Researcher: The target is a BRCT domain-containing protein from Blumeria.

Target sequence: MSVYIDNDETDKLQADGWRLLMIGVKQEGDIEQNTAKAKKFVEQAGGRVARDVSAIKGFYALFPPNKPDADHVSLFCESAGDVLEFAEEDSVVHTQQ

Starting minibinder: SLRARVERLRRKYGERDRELFRKAGLSEEEIEKFLEEYYRLLAEGRATFRAIVELGERLGIKDENIRAVVNAIMEQRKRQQ

Computed backbone of the complex, before any changes:
Amino acid sequence: MSVYIDNDETDKLQADGWRLLMIGVKQEGDIEQNTAKAKKFVEQAGGRVARDVSAIKGFYALFPPNKPDADHVSLFCESAGDVLEFAEEDSVVHTQQ
Amino acid sequence: SLRARVERLRRKYGERDRELFRKAGLSEEEIEKFLEEYYRLLAEGRATFRAIVELGERLGIKDENIRAVVNAIMEQRKRQQ
């Protein structure tokens, strides 16, 4: 079951230490199937799908904070690599003066 | 002040960023509108990739050009590390 998370809930989860990823899906082959597979890998890695983002041809996903014996983002990236164009953790791109 | 930080960022990175976004397919008008808010976001410490995508969407920039901007910034970030 796919659950969409609005901007307010995304903000709350990030404040609780959840990690937001921008996920671009490969645009070759069956794009809808590749997207569905990527979303399934998010859920299998313990994450949650947030919203589709047409500008990046993909979606946002949120992953729980890492635990000593689990890196949810790494698990996702290892399993989903064949269907992804990119996966980039959201972060501030530049904060210096 | 916030204004002073915005001016320093524009002076330091303006030429580089204009060229980067020009290569990403943004028109000169789009670049000016984008950079106006972009440096404010940077100065406030709020320039995340999510914020960049949302800025492009608000300005009506084509999806393919927003994607190119995001990719360019990701590549630039890799070279800084």
């Amino acid at each position: 079951m796919s659950v969409y998370i609005d901007n307010d809930e995304t903000d709350k989860l990030q404040a609780d230490g959840w990690r937001l990823l921008m996920i671009g899906v490969k645009q070759e082959g069956d794009i809808e199937q590749n997207t569905a597979k990527a979303k399934k890998f998010v859920e299998q890695a313990g994450g949650r799908v947030a919203r589709d983002v047409s500008a990046i041809k993909g979606f946002y996903a949120l992953f729980p904070p890492n635990k000593p014996d689990a890196d949810h983002v790494s698990l996702f990236c290892e399993s989903a690599g064949d269907v992804l164009e990119f996966a980039e953790e959201d972060s501030v791109v530049h904060t210096q003066q | 002040s916030l204004r002073a930080r915005v001016e320093r960022l524009r002076r330091k990175y303006g030429e580089r960023d204009r060229e980067l976004f020009r290569k990403a397919g943004l028109s000169e008008e789009e670049i000016e509108k984008f950079l106006e808010e972009y440096y404010r976001l940077l100065a406030e410490g709020r320039a995340t990739f999510r914020a960049i995508v949302e800025l492009g969407e608000r300005l009506g920039i084509k999806d393919e050009n927003i994607r190119a901007v995001v990719n360019a910034i990701m590549e630039q970030r890799k070279r800084q590390q």

Modeller: Every structure and effect on binding here is a computed estimate, and none has been measured.

Researcher: What does the first trial, Y13->Q + G45->Q, do?

Modeller: Predicted affinity is about the same. Binder position 13, in helix 1, has no steady target contact with either side chain, and loop position 45 only grazes target V92 before and after. The parent sequence, meaning the best design so far, stays as it is.

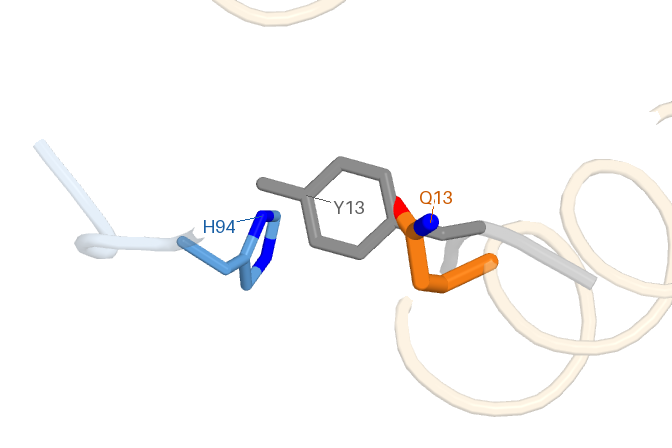
Y13->Q near target H94, with the old side chain gray, the new one orange and target residues blue. Each close-up shows one of several predicted models, with close polar atoms joined by dashes; the text counts only contacts that most of the models share.

Researcher: And K12->N, in helix 1?

Modeller: The prediction hardly moves, so the swap is dropped. The lysine only brushes target Q97, and the shorter asparagine has no steady partner.

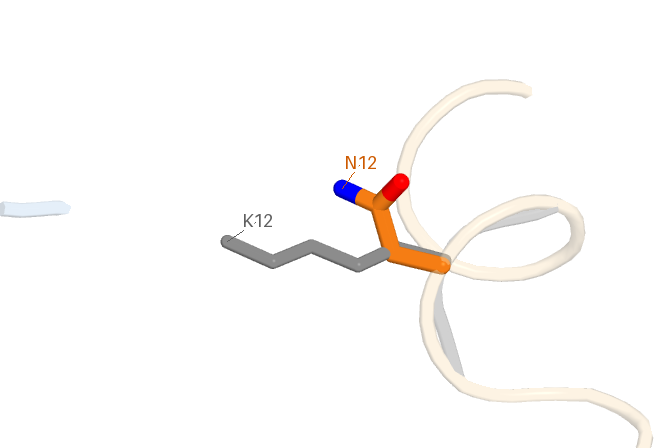
K12->N, with the old binder laid onto the new pose and no target residue close enough to draw.

Researcher: What about R5->E + K12->R, in the same helix?

Modeller: It comes out level in the prediction and is not kept. Position 5 loses a faint touch on target Q97, while position 12 retains one. Charge at these fringe positions seems to matter little.

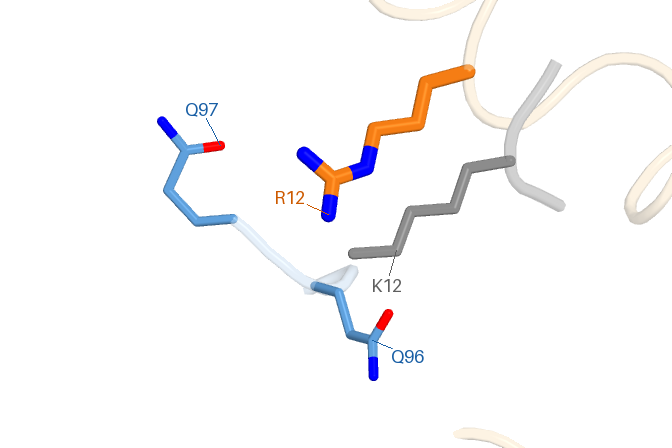
K12->R beside target Q96 and Q97.

Researcher: How does F49->H fare, in helix 3?

Modeller: Predicted affinity is essentially unchanged, and F49 stays. Both rings rest on target M22, and both backbones hydrogen-bond to target D90. Histidine loses the contact with target V93 but adds a backbone bond to target S91, perhaps an even trade.

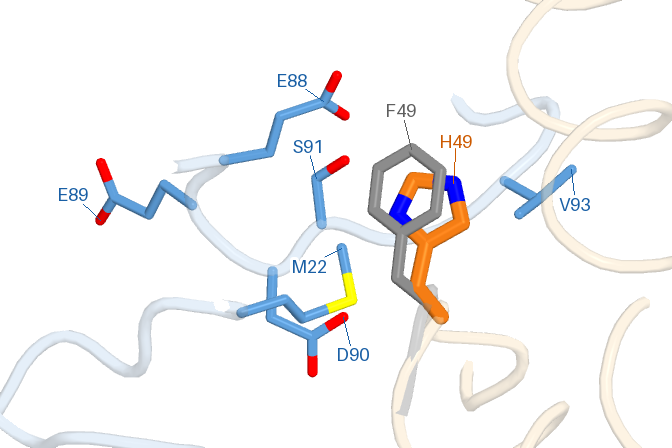
F49->H among target M22, D90, S91 and V93.

Researcher: What happens with R50->M + D63->L?

Modeller: The pair comes out behind in the prediction and is discarded. In helix 3, R50 forms a salt bridge with target D11, hydrogen-bonds to N7 and lies against T10, L20 and Y60. In helix 4, D63 hydrogen-bonds to target S54. Nonpolar side chains cannot make those bonds, but the new pose is too uncertain to interpret, and neither swap can be singled out.

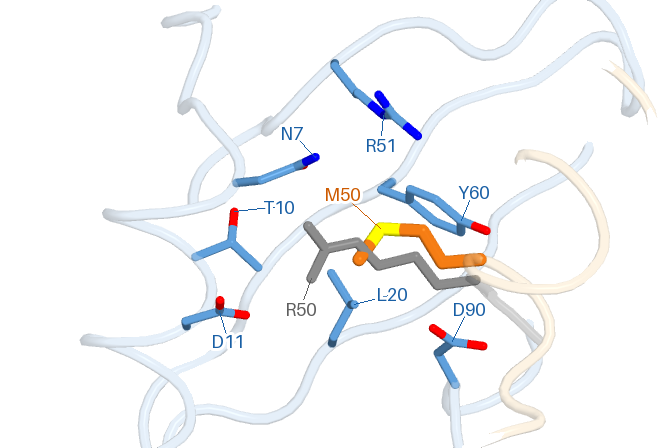
R50->M with target N7, T10, D11, L20 and Y60.

Researcher: Next is V70->L, in helix 4.

Modeller: The modelled interaction gets stronger, and L70 joins the parent sequence. Valine has no steady contact, whereas leucine just reaches target I56. Extra nonpolar reach may help, although so light a touch explains little, and binder R50 loses its bond to target N7.

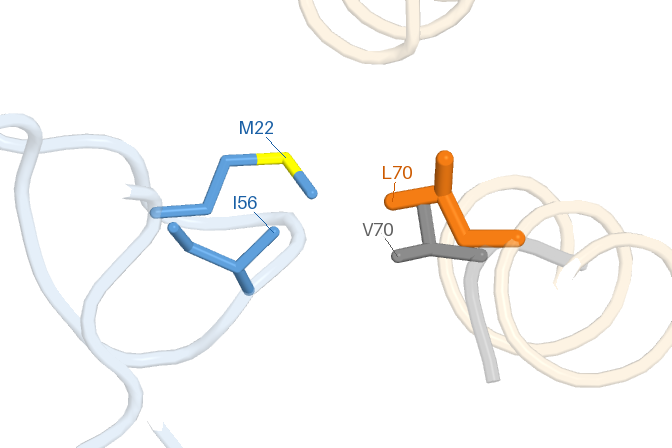
V70->L near target M22 and I56.

Researcher: And T48->P, at the start of helix 3?

Modeller: Predicted affinity increases greatly, so P48 is carried forward. Threonine lies against target S91 and V92; proline sits on V93, and the pose shifts. Binder R46 gains a salt bridge with target D11, and binder A47 trades its backbone bond to target V93 for contact with D90 and S91. Proline often suits a helix's first turn and may hold the preceding loop in a useful shape.

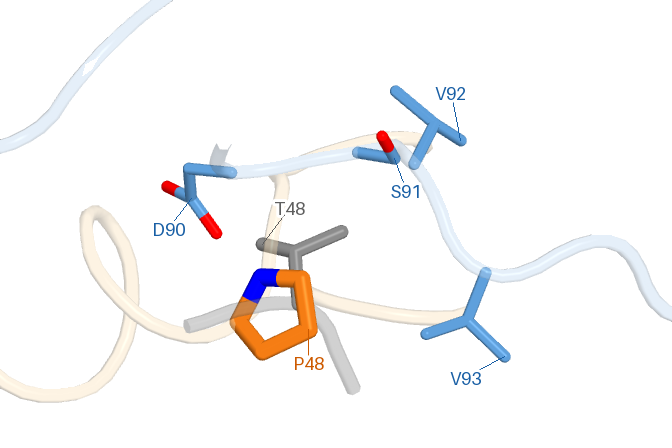
T48->P beside target D90, S91, V92 and V93.

Researcher: What does L42->E do in helix 2?

Modeller: It falls far behind in the prediction, and L42 stays. Leucine only skims target V93, and glutamate has no steady contact. Yet binder A47 and P48 also lose contacts along target S91 to V93, suggesting that leucine supports the neighbouring loop in a way a charged residue cannot.

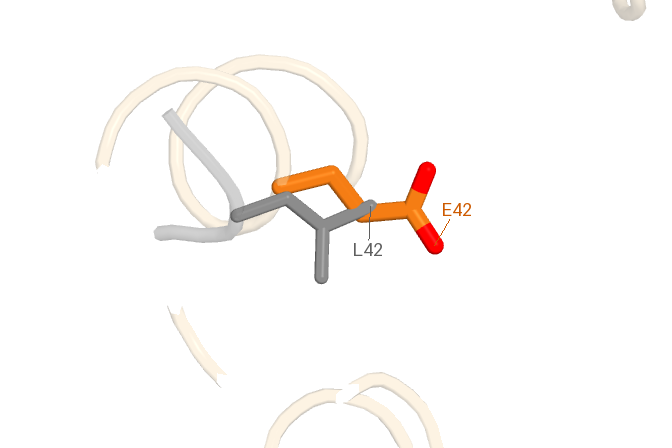
L42->E, with no target residue close enough to draw.

Researcher: How about L70->E?

Modeller: Predicted affinity is lower, so leucine is retained. In the current pose it nestles against target M22, while glutamate merely brushes M22, I56 and Y60. A charge is probably unwelcome on this hydrophobic patch. Binder R77 also loses its salt bridge with target E88.

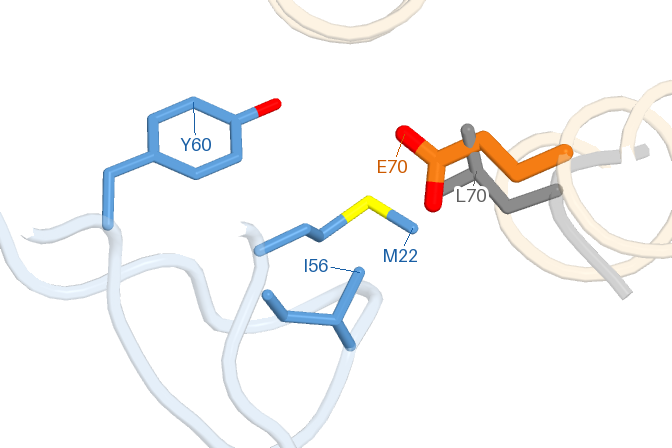
L70->E facing target M22, I56 and Y60.

Researcher: What comes of A47->L, in the loop?

Modeller: The modelled interaction gets much weaker, and the swap is dropped. Alanine fits against target D90, S91 and V92. With leucine the pose shifts: position 47 meets target V93 instead, and the salt bridge from binder R46 to target D11 disappears. The larger side chain may not fit the parent's arrangement.

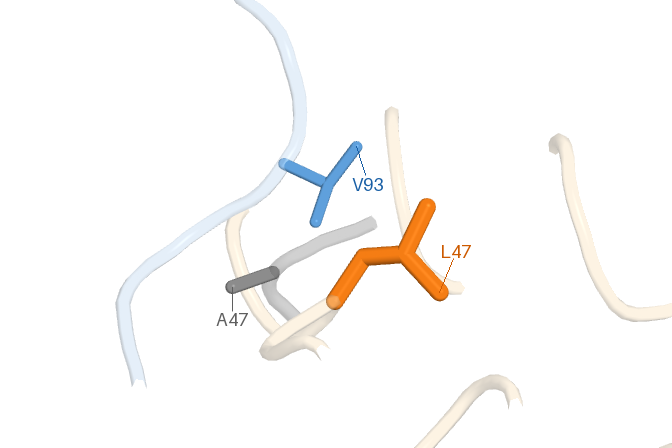
A47->L by target V93, with the old binder laid onto the new pose.

Researcher: And V53->L + E57->R, both in helix 3?

Modeller: Predicted affinity decreases, and neither is kept. Binder position 53 contacts target V53 and Y60 either way. Binder E57 has a salt bridge with target R51, which arginine cannot replace. That loss is a plausible cause, but the two swaps are not separated.

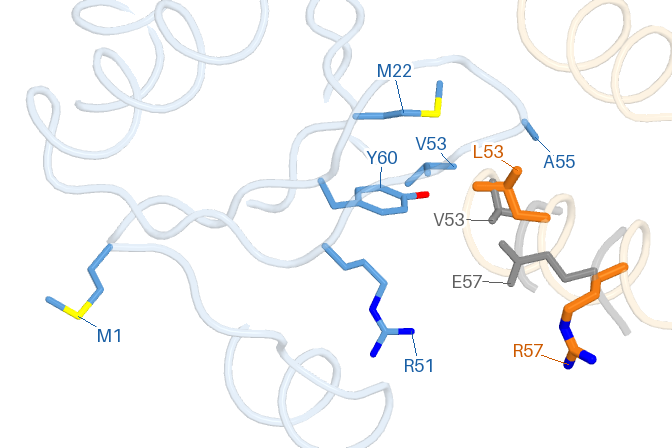
V53->L + E57->R near target R51, V53 and Y60.

Researcher: What about E54->K + L70->I?

Modeller: This pair comes out far behind in the prediction, leaving the parent sequence unchanged. In helix 3, binder E54 grazes target N7, and lysine finds no steady partner. Isoleucine keeps target M22 and adds I56, while binder A47 loses target S91 and V92. These contacts do not show which swap is responsible or why the drop is so large.

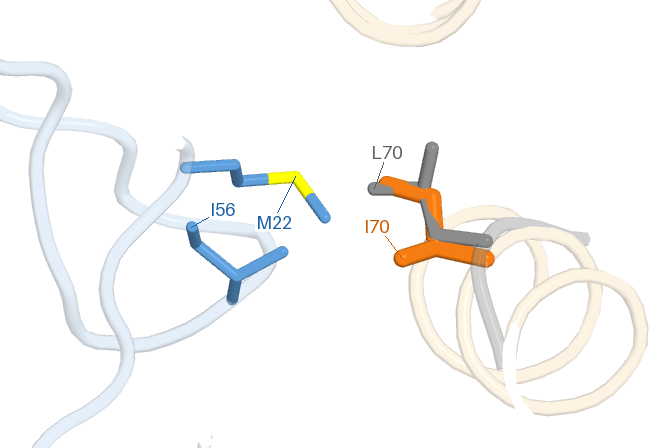
L70->I beside target M22 and I56.

Researcher: How does R50->V do alone?

Modeller: Predicted affinity holds about steady, and R50 stays. Valine gives up the salt bridge with target D11 and the hydrogen bonds to N7 and Q14, but still touches N7 and Y60 and keeps the backbone bond to D90. New links from binder R46 to target D8 and binder E54 to target N7 may compensate. For all its contacts, the arginine appears replaceable.

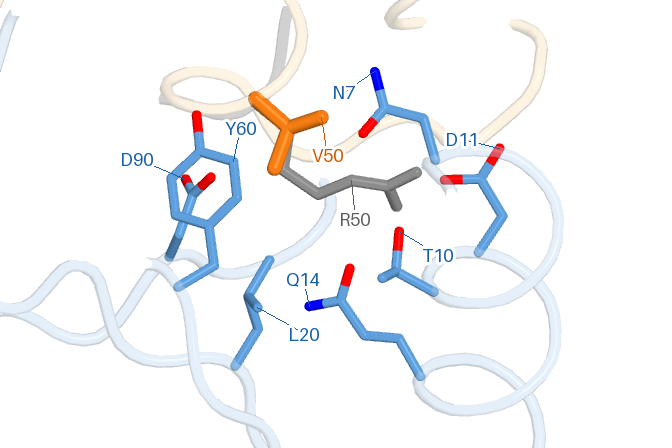
R50->V with target N7, D11, Q14, Y60 and D90.

Researcher: What is the result of L9->F + D63->E?

Modeller: The pair comes out ahead in the prediction, and both enter the parent sequence. In helix 1, leucine touches target T95, whereas the broader phenylalanine covers V93, H94 and T95. Glutamate preserves aspartate's contacts with target S54 and A55. Binder R8 and E54 gain hydrogen bonds to target T95 and N7, respectively. The wider packing may help, but neither swap can claim the gain alone.

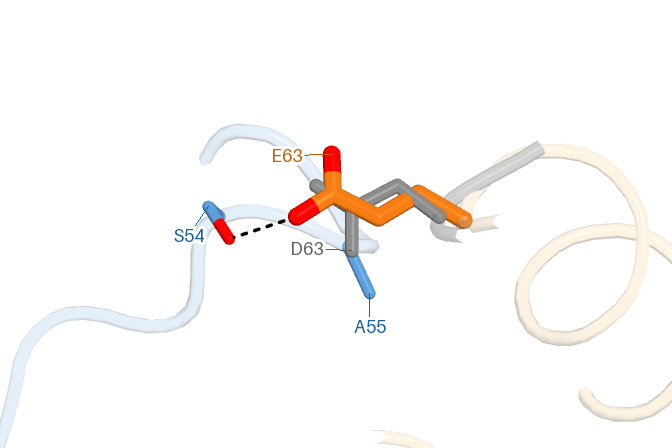
D63->E beside target S54 and A55.

Researcher: And P48->A + M74->N?

Modeller: Predicted affinity is much lower, so both are dropped. Position 48 leaves target V93 and makes backbone bonds to D90 and S91. In helix 4, methionine spans target M22, F86 and E88, but asparagine reaches only E88. Lost proline rigidity and lost hydrophobic contact could both contribute.

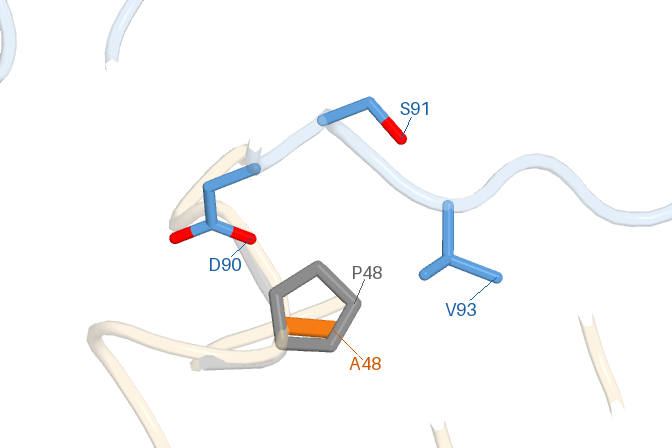
P48->A near target D90, S91 and V93.

Researcher: What does M74->A do by itself?

Modeller: The modelled interaction weakens, and M74 stays. Like asparagine, alanine touches only target E88, which suggests that a long nonpolar side chain is needed to reach M22 and F86.

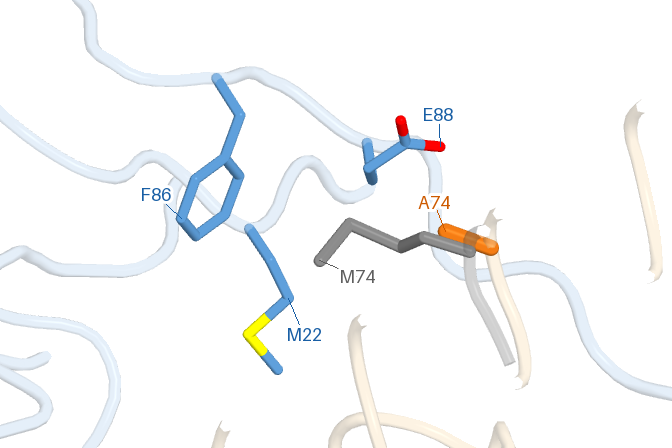
M74->A facing target M22, F86 and E88.

Researcher: How does A47->L fare on the current parent sequence?

Modeller: Predicted affinity decreases sharply, and alanine is kept. Leucine retains target D90 and S91 and adds Q14, L20 and V92, but binder R8 and F9 lose their hold on target T95. Here too, bulk at 47 seems to disturb contacts elsewhere.

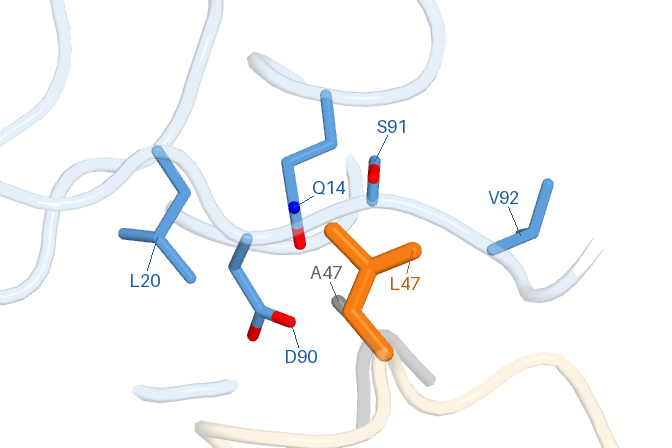
A47->L among target Q14, L20, D90, S91 and V92.

Researcher: And Y13->W?

Modeller: There is no clear change in predicted affinity, so Y13 stays. Tyrosine skims target V93 and T95, while the larger tryptophan rests on V93 with no evident benefit.

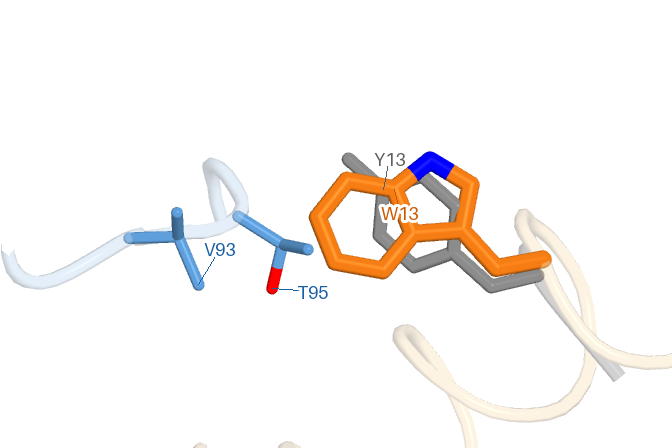
Y13->W beside target V93 and T95.

Researcher: Which design is best overall?

Modeller: The one carrying L9->F + T48->P + D63->E + V70->L. It comes out far ahead of the start in the prediction, with a confidently modelled interface.

Final sequence: SLRARVERFRRKYGERDRELFRKAGLSEEEIEKFLEEYYRLLAEGRAPFRAIVELGERLGIKEENIRAVLNAIMEQRKRQQ

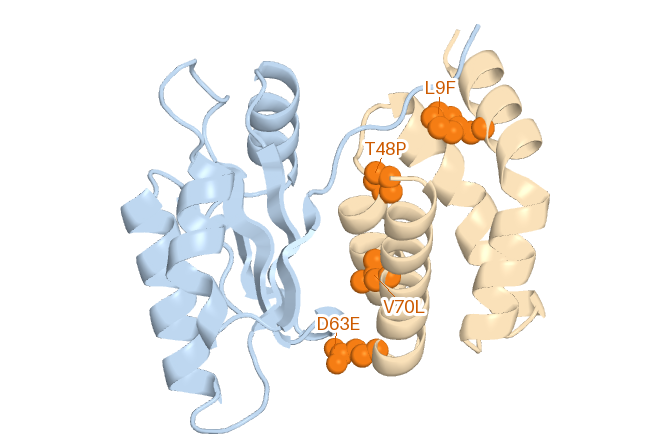
The final complex, with the target pale blue, the binder pale orange and side chains that differ from the start as orange spheres.

Researcher: What does this target want from a binder?

Modeller: The predictions favor a compact turn against target D90 to V93, with a small alanine at binder 47, proline at 48 and a supporting leucine at 42. They also favor hydrophobic cover for target M22 and F86, supplied by binder L70 and M74. Binder F49 meets target M22 too, though histidine serves about as well.

Binder F9 along target V93 to T95 and E63 at target S54 are favored as a pair. An acidic residue at binder 57, opposite target R51, looks worth keeping, although that evidence also comes from a double swap. Binder 50 accepts arginine or valine, and the swaps at 5, 12, 13 and 45 make little difference.

The predictions argue against bulk at binder 47, glutamate at 42 or 70, and a short side chain at 74, and they favor added contact only when the rest of the interface stays seated.